# Fitting a nanobody to a Rubrobacter ArsR/SmtB regulator

How does a binder grip a surface crowded with charges? This site, on an ArsR/SmtB family metalloregulator transcription factor from Rubrobacter, mixes acidic side chains and arginines with a few hydrophobic residues. Water already suits the charged groups, so a binder that covers them must offer suitable partners in return.

The target sequence is: MRPMHGTRRTRPAEAGPADAHIAPEIREASELLKVLGDLTRMRLLCALLREGELSVGGLQAALGMSQSAVSHQLRVLRDARLVGFERSGKTVRYSLADDHVRDLLRVVLEHARHD

The starting nanobody (VHH) is: QVQLVESGGGMVQPGGSLRLSCAASGFTFRFHGMSWVRRAPGKGPEWVSYIYSDSSKILYADSVKGRFTISRDNAKNTLYLQMNSLKPEDTALYYCARGLISGYGRTYWGQGTQVTVSS

Structure prediction before any mutation:
């Protein structure tokens, strides 16, 4: 027996505030993807994916960017929980926040290749 | 500089158990997934197990599933491998490694610890 009502349309009475029916994780995922939708941030994240951990200076060298530009992007990425950091003496080293971020980047890059 | 130091290897009889440890330094351990890899005499590296940075996902090679248990202690920067029901084919140099399962980025290896399973 097939699922009943598999072809039913959204009813007019249910077209009210759609935001009230959005699971919180879907909204948060949407905001996360907006952060990823930037070439400079993707280049930074891929540098961390390749190298594991880098200082701001290491990111400057890898990307050919000024210190202020790198620091700005890192602040955005930290706020989105895509990167983490740890102080070691006088340096701060950045990495991807966890393996879930690594998985996300891997899948997106594989999809983008269109082999 | 990334350093990974394995310990806990030794000689055991078939059916025995060993617990390997890997001390990590030179990087922020809690941010990285970790692997155990082994190299049997005359053979190339064989992936054994992987654990996510937060332990939320664990993967095993079919040959060790059910017998080996990977774990980590992020507060102590230490990776573990509990090996039970050891077989002669488990004889190998066991390495702790940062990375590998994702296929992206550099892989860092320790020096290895020898496990020998024989009568």
């Amino acid at each position: 027996m097939r699922p009943m009502h598999g072809t039913r349309r959204t009813r007019p009475a249910e077209a009210g505030p759609a935001d009230a029916h959005i699971a919180p994780e879907i909204r948060e995922a949407s905001e996360l993807l907006k952060v990823l939708g930037d070439l400079t941030r993707m280049r930074l994240l891929c540098a961390l994916l390749r190298e594991g951990e880098l200082s701001v200076g290491g990111l400057q060298a890898a990307l050919g960017m000024s210190q202020s530009a790198v620091s700005h992007q890192l602040r955005v990425l930290r706020d989105a929980r895509l990167v983490g950091f740890e102080r070691s003496g006088k340096t701060v080293r950045y990495s991807l926040a966890d393996d879930h971020v690594r998985d996300l980047l891997r899948v997106v890059l594989e999809h983008a290749r269109h082999d | 500089q990334v350093q990974l130091v394995e310990s806990g290897g030794g000689m055991v009889q078939p059916g025995g158990s060993l617990r390997l440890s890997c001390a990590a330094s030179g990087f922020t351990f809690r941010f990285h997934g970790m692997s155990w890899v082994r190299r049997a005499p005359g053979k190339g590296p064989e992936w054994v197990s992987y654990i996510y940075s937060d332990s939320s996902k664990i993967l095993y090679a079919d040959s060790v599933k059910g017998r080996f248990t990977i774990s980590r202690d992020n507060a102590k920067n230490t990776l573990y491998l509990q090996m039970n029901s050891l077989k002669p084919e488990d004889t190998a140099l066991y390495y702790c490694a940062r990375g590998l399962i994702s296929g992206y980025g550099r892989t860092y290896w320790g020096q290895g610890t020898q496990v020998t399973v024989s009568s």

All structures and outcomes here are computed predictions, with no binding measured. Residues are numbered sequentially along each chain, not by an antibody scheme. Each step makes one replacement in the current lead, the best design so far, within the binding loops CDR1, CDR2 or CDR3.

## Phe31 to Trp

Would swapping the starting design for the Phe31 to Trp variant improve binding? No, it is a predicted setback. In CDR1, Phe31 rests against the target's Gly84, Phe85 and Ser95, and its backbone hydrogen-bonds to Arg102. The Trp variant cannot be placed reliably, so contacts cannot explain the result. Phe stays.

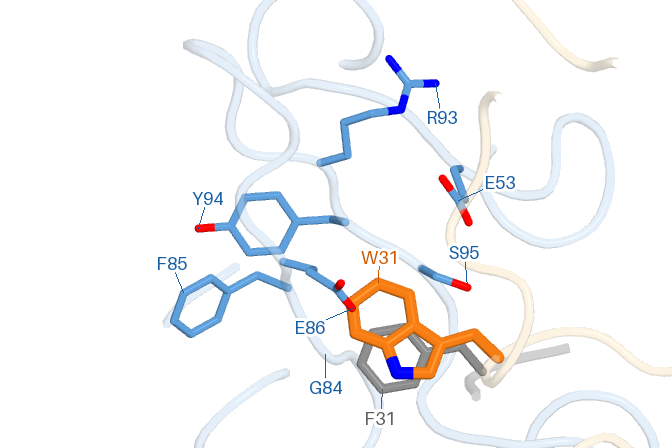
Phe31 to Trp, with the old side chain gray, the new one orange and target residues, including Gly84, Phe85 and Ser95, blue. These views use one predicted model apiece and draw its polar contacts as dashes; the description keeps to bonds found in a majority of the models.

## Gly105 to Glu

Would ordering Gly105 to Glu give me a better binder? Yes, a better one is predicted. This CDR3 glycine only grazes the target's Leu49 and Arg50. Glu lies against Leu49 and forms a salt bridge with target Arg106, which probably explains the gain. Nearby, binder Leu100 takes over from Tyr104 against that arginine, and Tyr104 hydrogen-bonds to the backbone of target Glu110. Glu105 is carried forward.

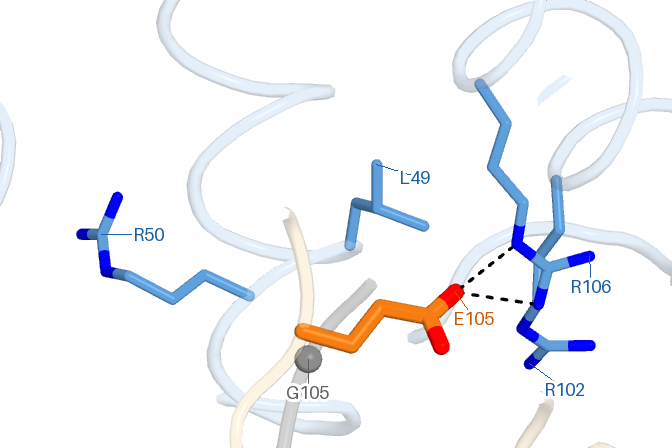
Gly105 to Glu beside target Leu49, Arg50 and Arg106.

## Tyr52 to His

Is binding stronger or weaker with Tyr52 to His? Neither; it is computed to be about equal. In CDR2, Tyr52 covers the target's helical Asp99, His100 and Asp103, hydrogen-bonding to Asp103. His loses the His100 contact but keeps the rest, while binder Lys57 gains a salt bridge to Asp103. The smaller ring seems adequate, but the current lead keeps Tyr.

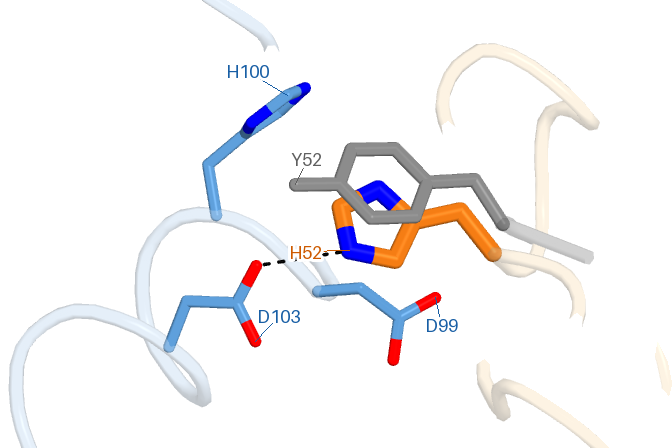
Tyr52 to His beside target Asp99, His100 and Asp103.

## Phe31 to Trp alongside Glu105

Does Phe31 to Trp sacrifice binding strength with Glu105 present? No, predicted strength improves. Trp keeps Phe's contacts with target Phe85, Glu86, Ser95 and Arg102, and its larger ring also reaches Glu53 and Arg93. Only Glu105 distinguishes this from the first step, suggesting that Trp helps once CDR3 is anchored. Trp31 joins the current lead.

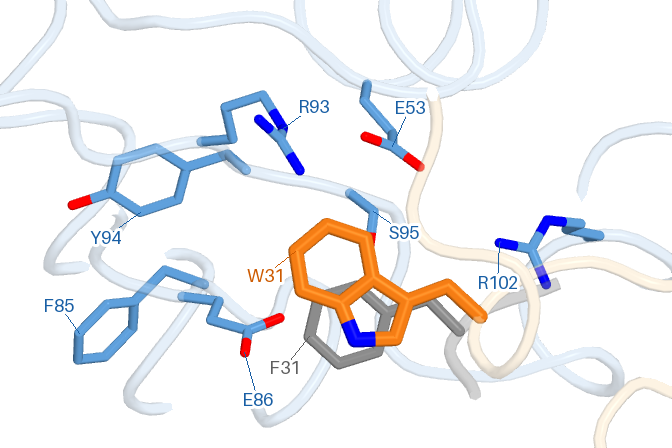
Phe31 to Trp among target Glu53, Phe85, Glu86, Arg93 and Ser95.

## Phe27 to Ile

Suppose Phe27 to Ile were present: would this be a poorer binder? No, the model predicts a better one. Either CDR1 residue merely brushes target Glu53. Elsewhere, binder Arg98 moves its hydrogen bond from the backbone of target Glu51 to that of Arg50, and binder His32 eases away from Glu53. These shifts do not clearly explain the gain. Ile27 is kept.

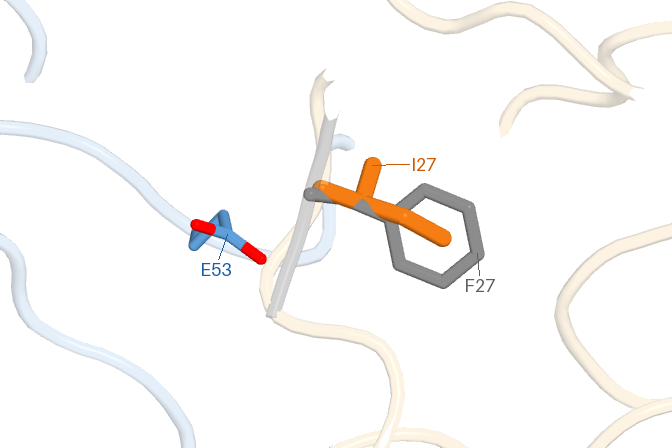
Phe27 to Ile near target Glu53.

## Gly103 to Arg

What does Gly103 to Arg do to affinity? It leaves predicted affinity about where it is. This CDR3 glycine has no lasting target contact. Arg forms a salt bridge with target Glu110 but also lies against the positively charged Arg113, so attraction and repulsion may cancel. Gly stays.

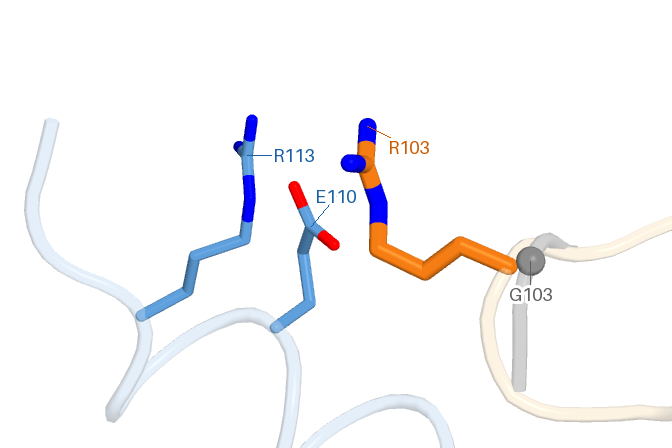
Gly103 to Arg beside target Glu110 and Arg113.

## Trp31 to Phe

Would trading the current lead for the Trp31 to Phe variant improve our hit? No, the prediction is a setback. Phe retains most of Trp's contacts but no longer reaches target Arg93. Gains elsewhere, including a hydrogen bond from binder Tyr50 to target Asp99, apparently fail to make up for the smaller ring. Trp stays.

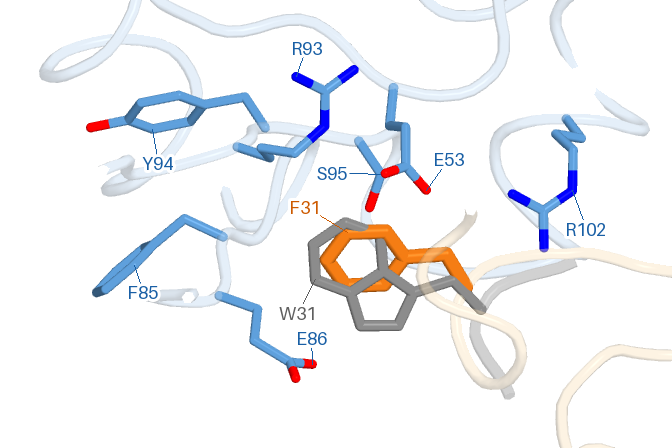
Trp31 to Phe among target Phe85, Glu86, Arg93 and Ser95.

## Ile101 to Gly

Would ordering Ile101 to Gly get me a better binder than I have now? No, an equivalent one is expected. Neither residue touches the target consistently from this CDR3 position, which may be why the side chain is dispensable. The current lead retains Ile.

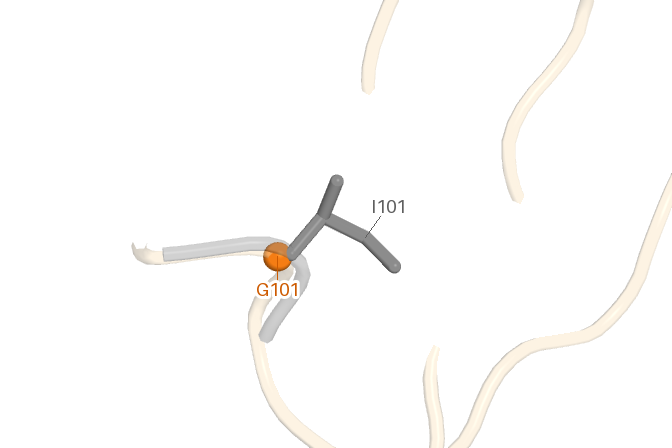
Ile101 to Gly, with no target residue close enough to be drawn.

## Glu105 to Gly

Which word fits binding after Glu105 to Gly, stronger or weaker? Weaker, by a large predicted margin. Gly removes the side chain that meets target Leu49 and pairs with target Arg106, and the model finds no dependable arrangement of the complex. This echoes the first step, which also combines Trp31 with Gly105. Glu stays.

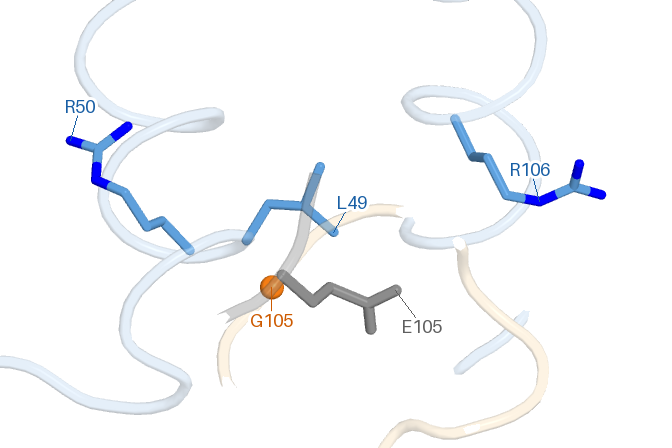
Glu105 to Gly beside target Leu49, Arg50 and Arg106.

## Glu105 to Leu

Does Glu105 to Leu sacrifice binding strength? Yes, a great deal of predicted strength is lost. Leu could in principle meet target Leu49, but cannot form Glu's salt bridge with target Arg106. That suggests bulk alone is insufficient, although this variant's placement is too uncertain to read contacts from. Glu is retained.

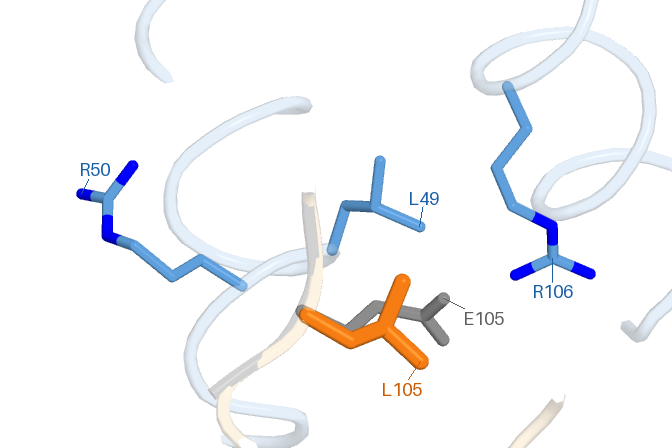
Glu105 to Leu beside target Leu49, Arg50 and Arg106.

## Arg98 to Asn

If the binder carried Arg98 to Asn, would it bind more poorly? Yes, according to the prediction. From CDR3, Arg98 hydrogen-bonds to the backbone of target Arg50 and leans on Gly52. Asn is polar but probably too short to span the gap, and it holds no persistent contact. Arg stays.

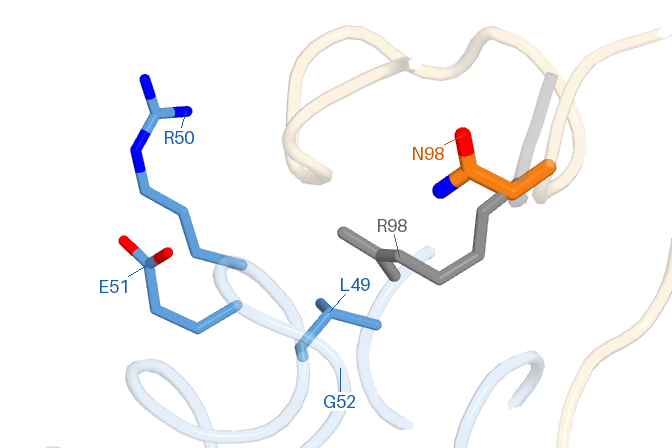
Arg98 to Asn near target Arg50, Glu51 and Gly52.

## Trp31 to Gln

A basic question: what does Trp31 to Gln do to affinity? It reduces predicted affinity. Gln hydrogen-bonds to target Glu86 and keeps the backbone bond to Arg102, but gives up Trp's broad contact with Glu53 and the strand residues Phe85, Glu86, Arg93 and Ser95. Covering this patch appears to matter more than adding a polar bond. Trp remains.

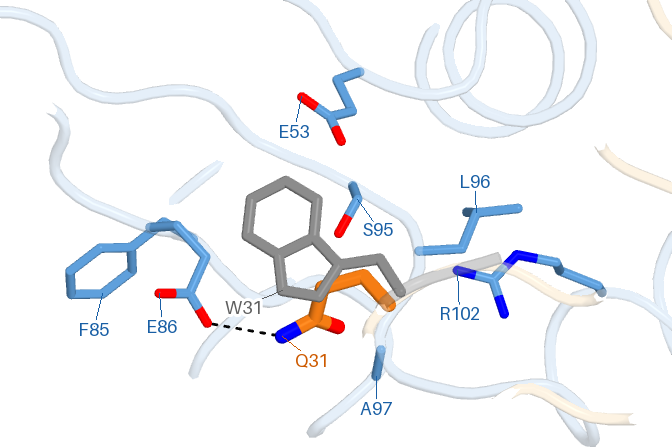
Trp31 to Gln among target Phe85, Glu86, Ser95 and Arg102.

## Tyr52 to Pro

Would switching to the Tyr52 to Pro variant improve our hit? No, it is a large predicted setback. Pro still touches target Asp99 but loses His100 and Asp103, including the hydrogen bond. Its side chain has no donor, and its constrained backbone may also distort CDR2. Tyr stays.

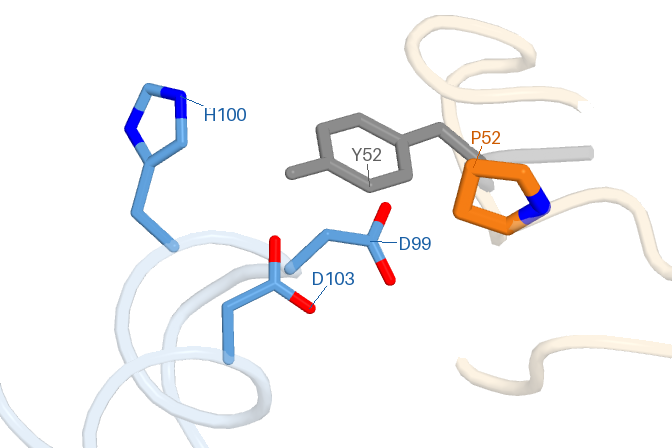
Tyr52 to Pro beside target Asp99, His100 and Asp103.

## Thr28 to Tyr

Would I get a better binder by ordering Thr28 to Tyr? No, a worse one is predicted. In CDR1, Thr28 hydrogen-bonds to target Glu53 through both backbone and side chain. Tyr keeps the backbone bond but trades the other for contact with target Glu86 and a hydrogen bond to Ser88. The short hydroxyl's hold on Glu53 seems more valuable, and Thr stays.

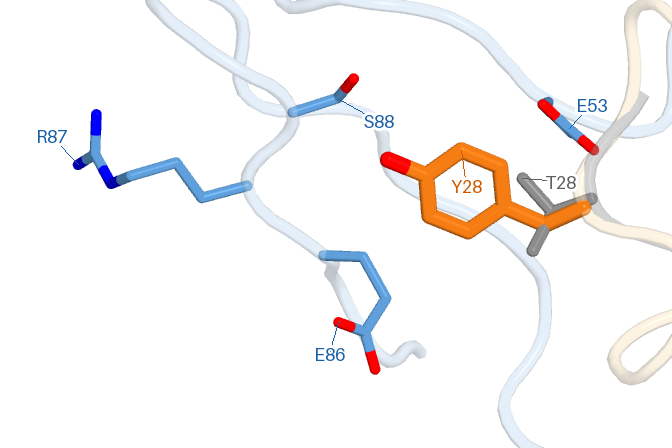
Thr28 to Tyr near target Glu53, Glu86 and Ser88.

## Tyr52 to Gln

Stronger or weaker: how does the Tyr52 to Gln variant bind? Far weaker, in the model. Gln keeps the contact with target Asp99 and the hydrogen bond to Asp103, but no longer lies across His100 and Asp103. His makes similar contacts here without the penalty, so a flat aromatic ring may be what counts. Tyr is retained.

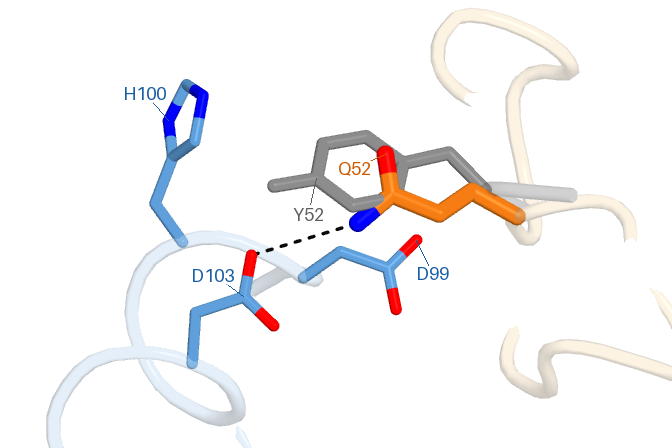
Tyr52 to Gln beside target Asp99, His100 and Asp103.

## Leu100 to Val

Does Leu100 to Val cost binding strength? Yes, computed strength falls. Both CDR3 side chains sit against target Arg106, so the contacts leave the difference unexplained. The longer Leu may simply fit the arginine's hydrocarbon stem better. Leu stays.

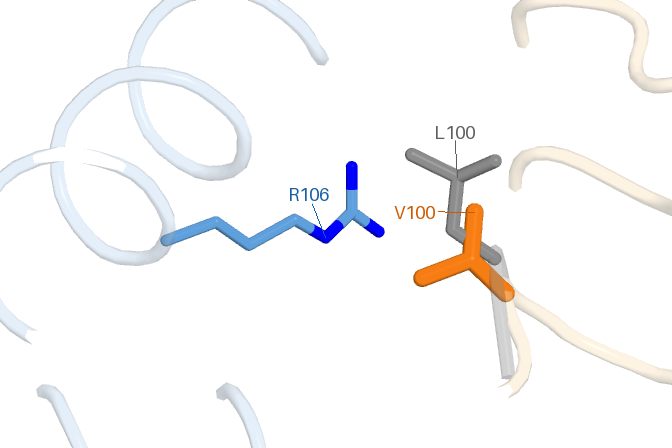
Leu100 to Val beside target Arg106.

## Tyr52 to Arg

Suppose the binder had Tyr52 to Arg: would it be poorer? Yes, it is predicted to be far poorer. Arg touches target Asp99 and forms a salt bridge with Asp103, but loses Tyr's close fit against His100 and Asp103. Even on this acidic patch, opposite charge seems no substitute for an aromatic ring. Tyr remains.

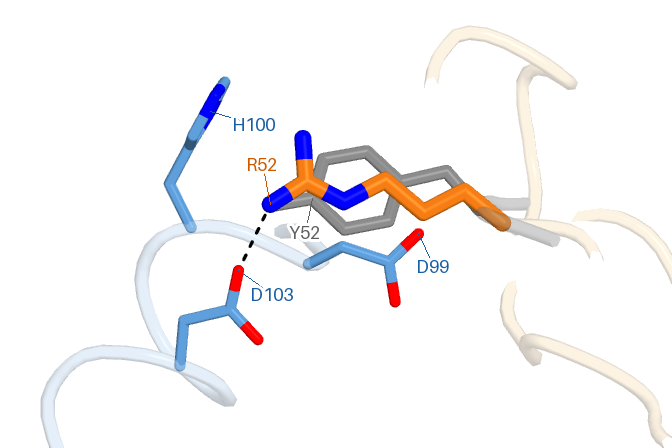
Tyr52 to Arg beside target Asp99, His100 and Asp103.

## Arg98 to Asp

What happens to affinity with Arg98 to Asp? Predicted affinity drops sharply. Like Asn, Asp loses the contacts with target Arg50 and Gly52, and binder Trp31 also parts from target Arg93. A negative charge facing the target's Glu51 and Glu53 region could explain why Asp fares worse than Asn. Arg is retained.

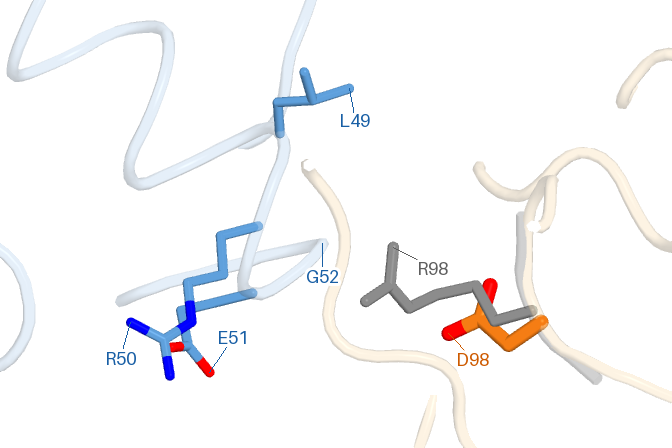
Arg98 to Asp near target Arg50, Glu51 and Gly52.

## Ser53 to Asn

Would replacing the current lead with the Ser53 to Asn variant be an improvement? No, a large setback is predicted. In CDR2, Ser53 hydrogen-bonds to target Asp99 through its backbone and hydroxyl. Asn keeps the backbone bond, but its side chain engages Asp99's backbone instead of the carboxylate. Although binder Gly33 and Tyr50 gain bonds to Asp99, the small hydroxyl seems the better fit. Ser stays.

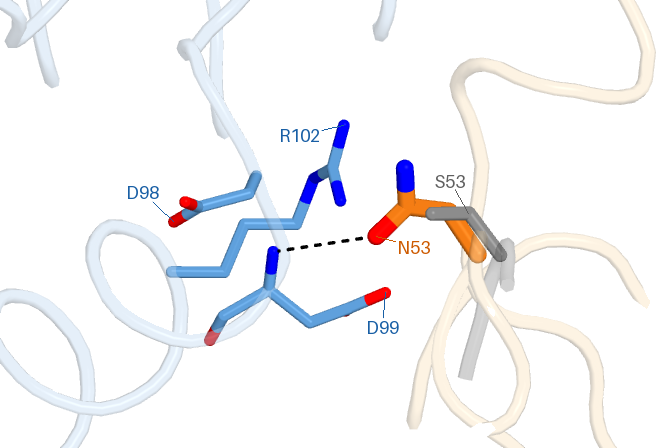
Ser53 to Asn near target Asp98, Asp99 and Arg102.

## The final design

The best design overall carries Phe27 to Ile, Phe31 to Trp and Gly105 to Glu. It is predicted to bind far better than the start, with a confidently modelled interface.

Its sequence is: QVQLVESGGGMVQPGGSLRLSCAASGITFRWHGMSWVRRAPGKGPEWVSYIYSDSSKILYADSVKGRFTISRDNAKNTLYLQMNSLKPEDTALYYCARGLISGYERTYWGQGTQVTVSS

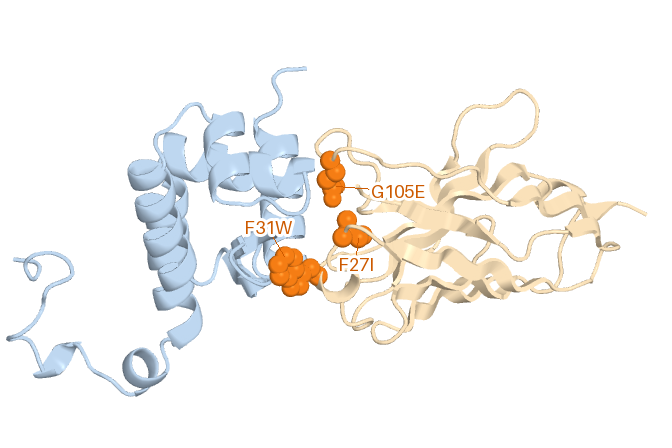
The final complex, with the target pale blue, the binder pale orange and side chains that differ from the start as orange spheres.

## What does this target want from a binder?

The predictions favor Glu at binder position 105, where it meets target Leu49 and Arg106. With that in place, they favor a broad Trp at 31 across the target's strands. Position 52 suits an aromatic ring that can hydrogen-bond to target Asp103, either Tyr or His.

Around these, the predictions favor small hydroxyl residues, Thr28 and Ser53, facing target Glu53 and Asp99 respectively. They also prefer a long Arg98 reaching the target's backbone and Leu100 against target Arg106. Ile27 helps for unclear reasons, while the replacements tried at 101 and 103 make little difference.

The predictions argue against removing the acid at 105, shortening the side chains at 98 or 100, enlarging those at 28 or 53, and giving up the rings at 31 or 52. On this charged surface, a new hydrogen bond or salt bridge appears to be a poor trade when it costs a well-fitted side chain.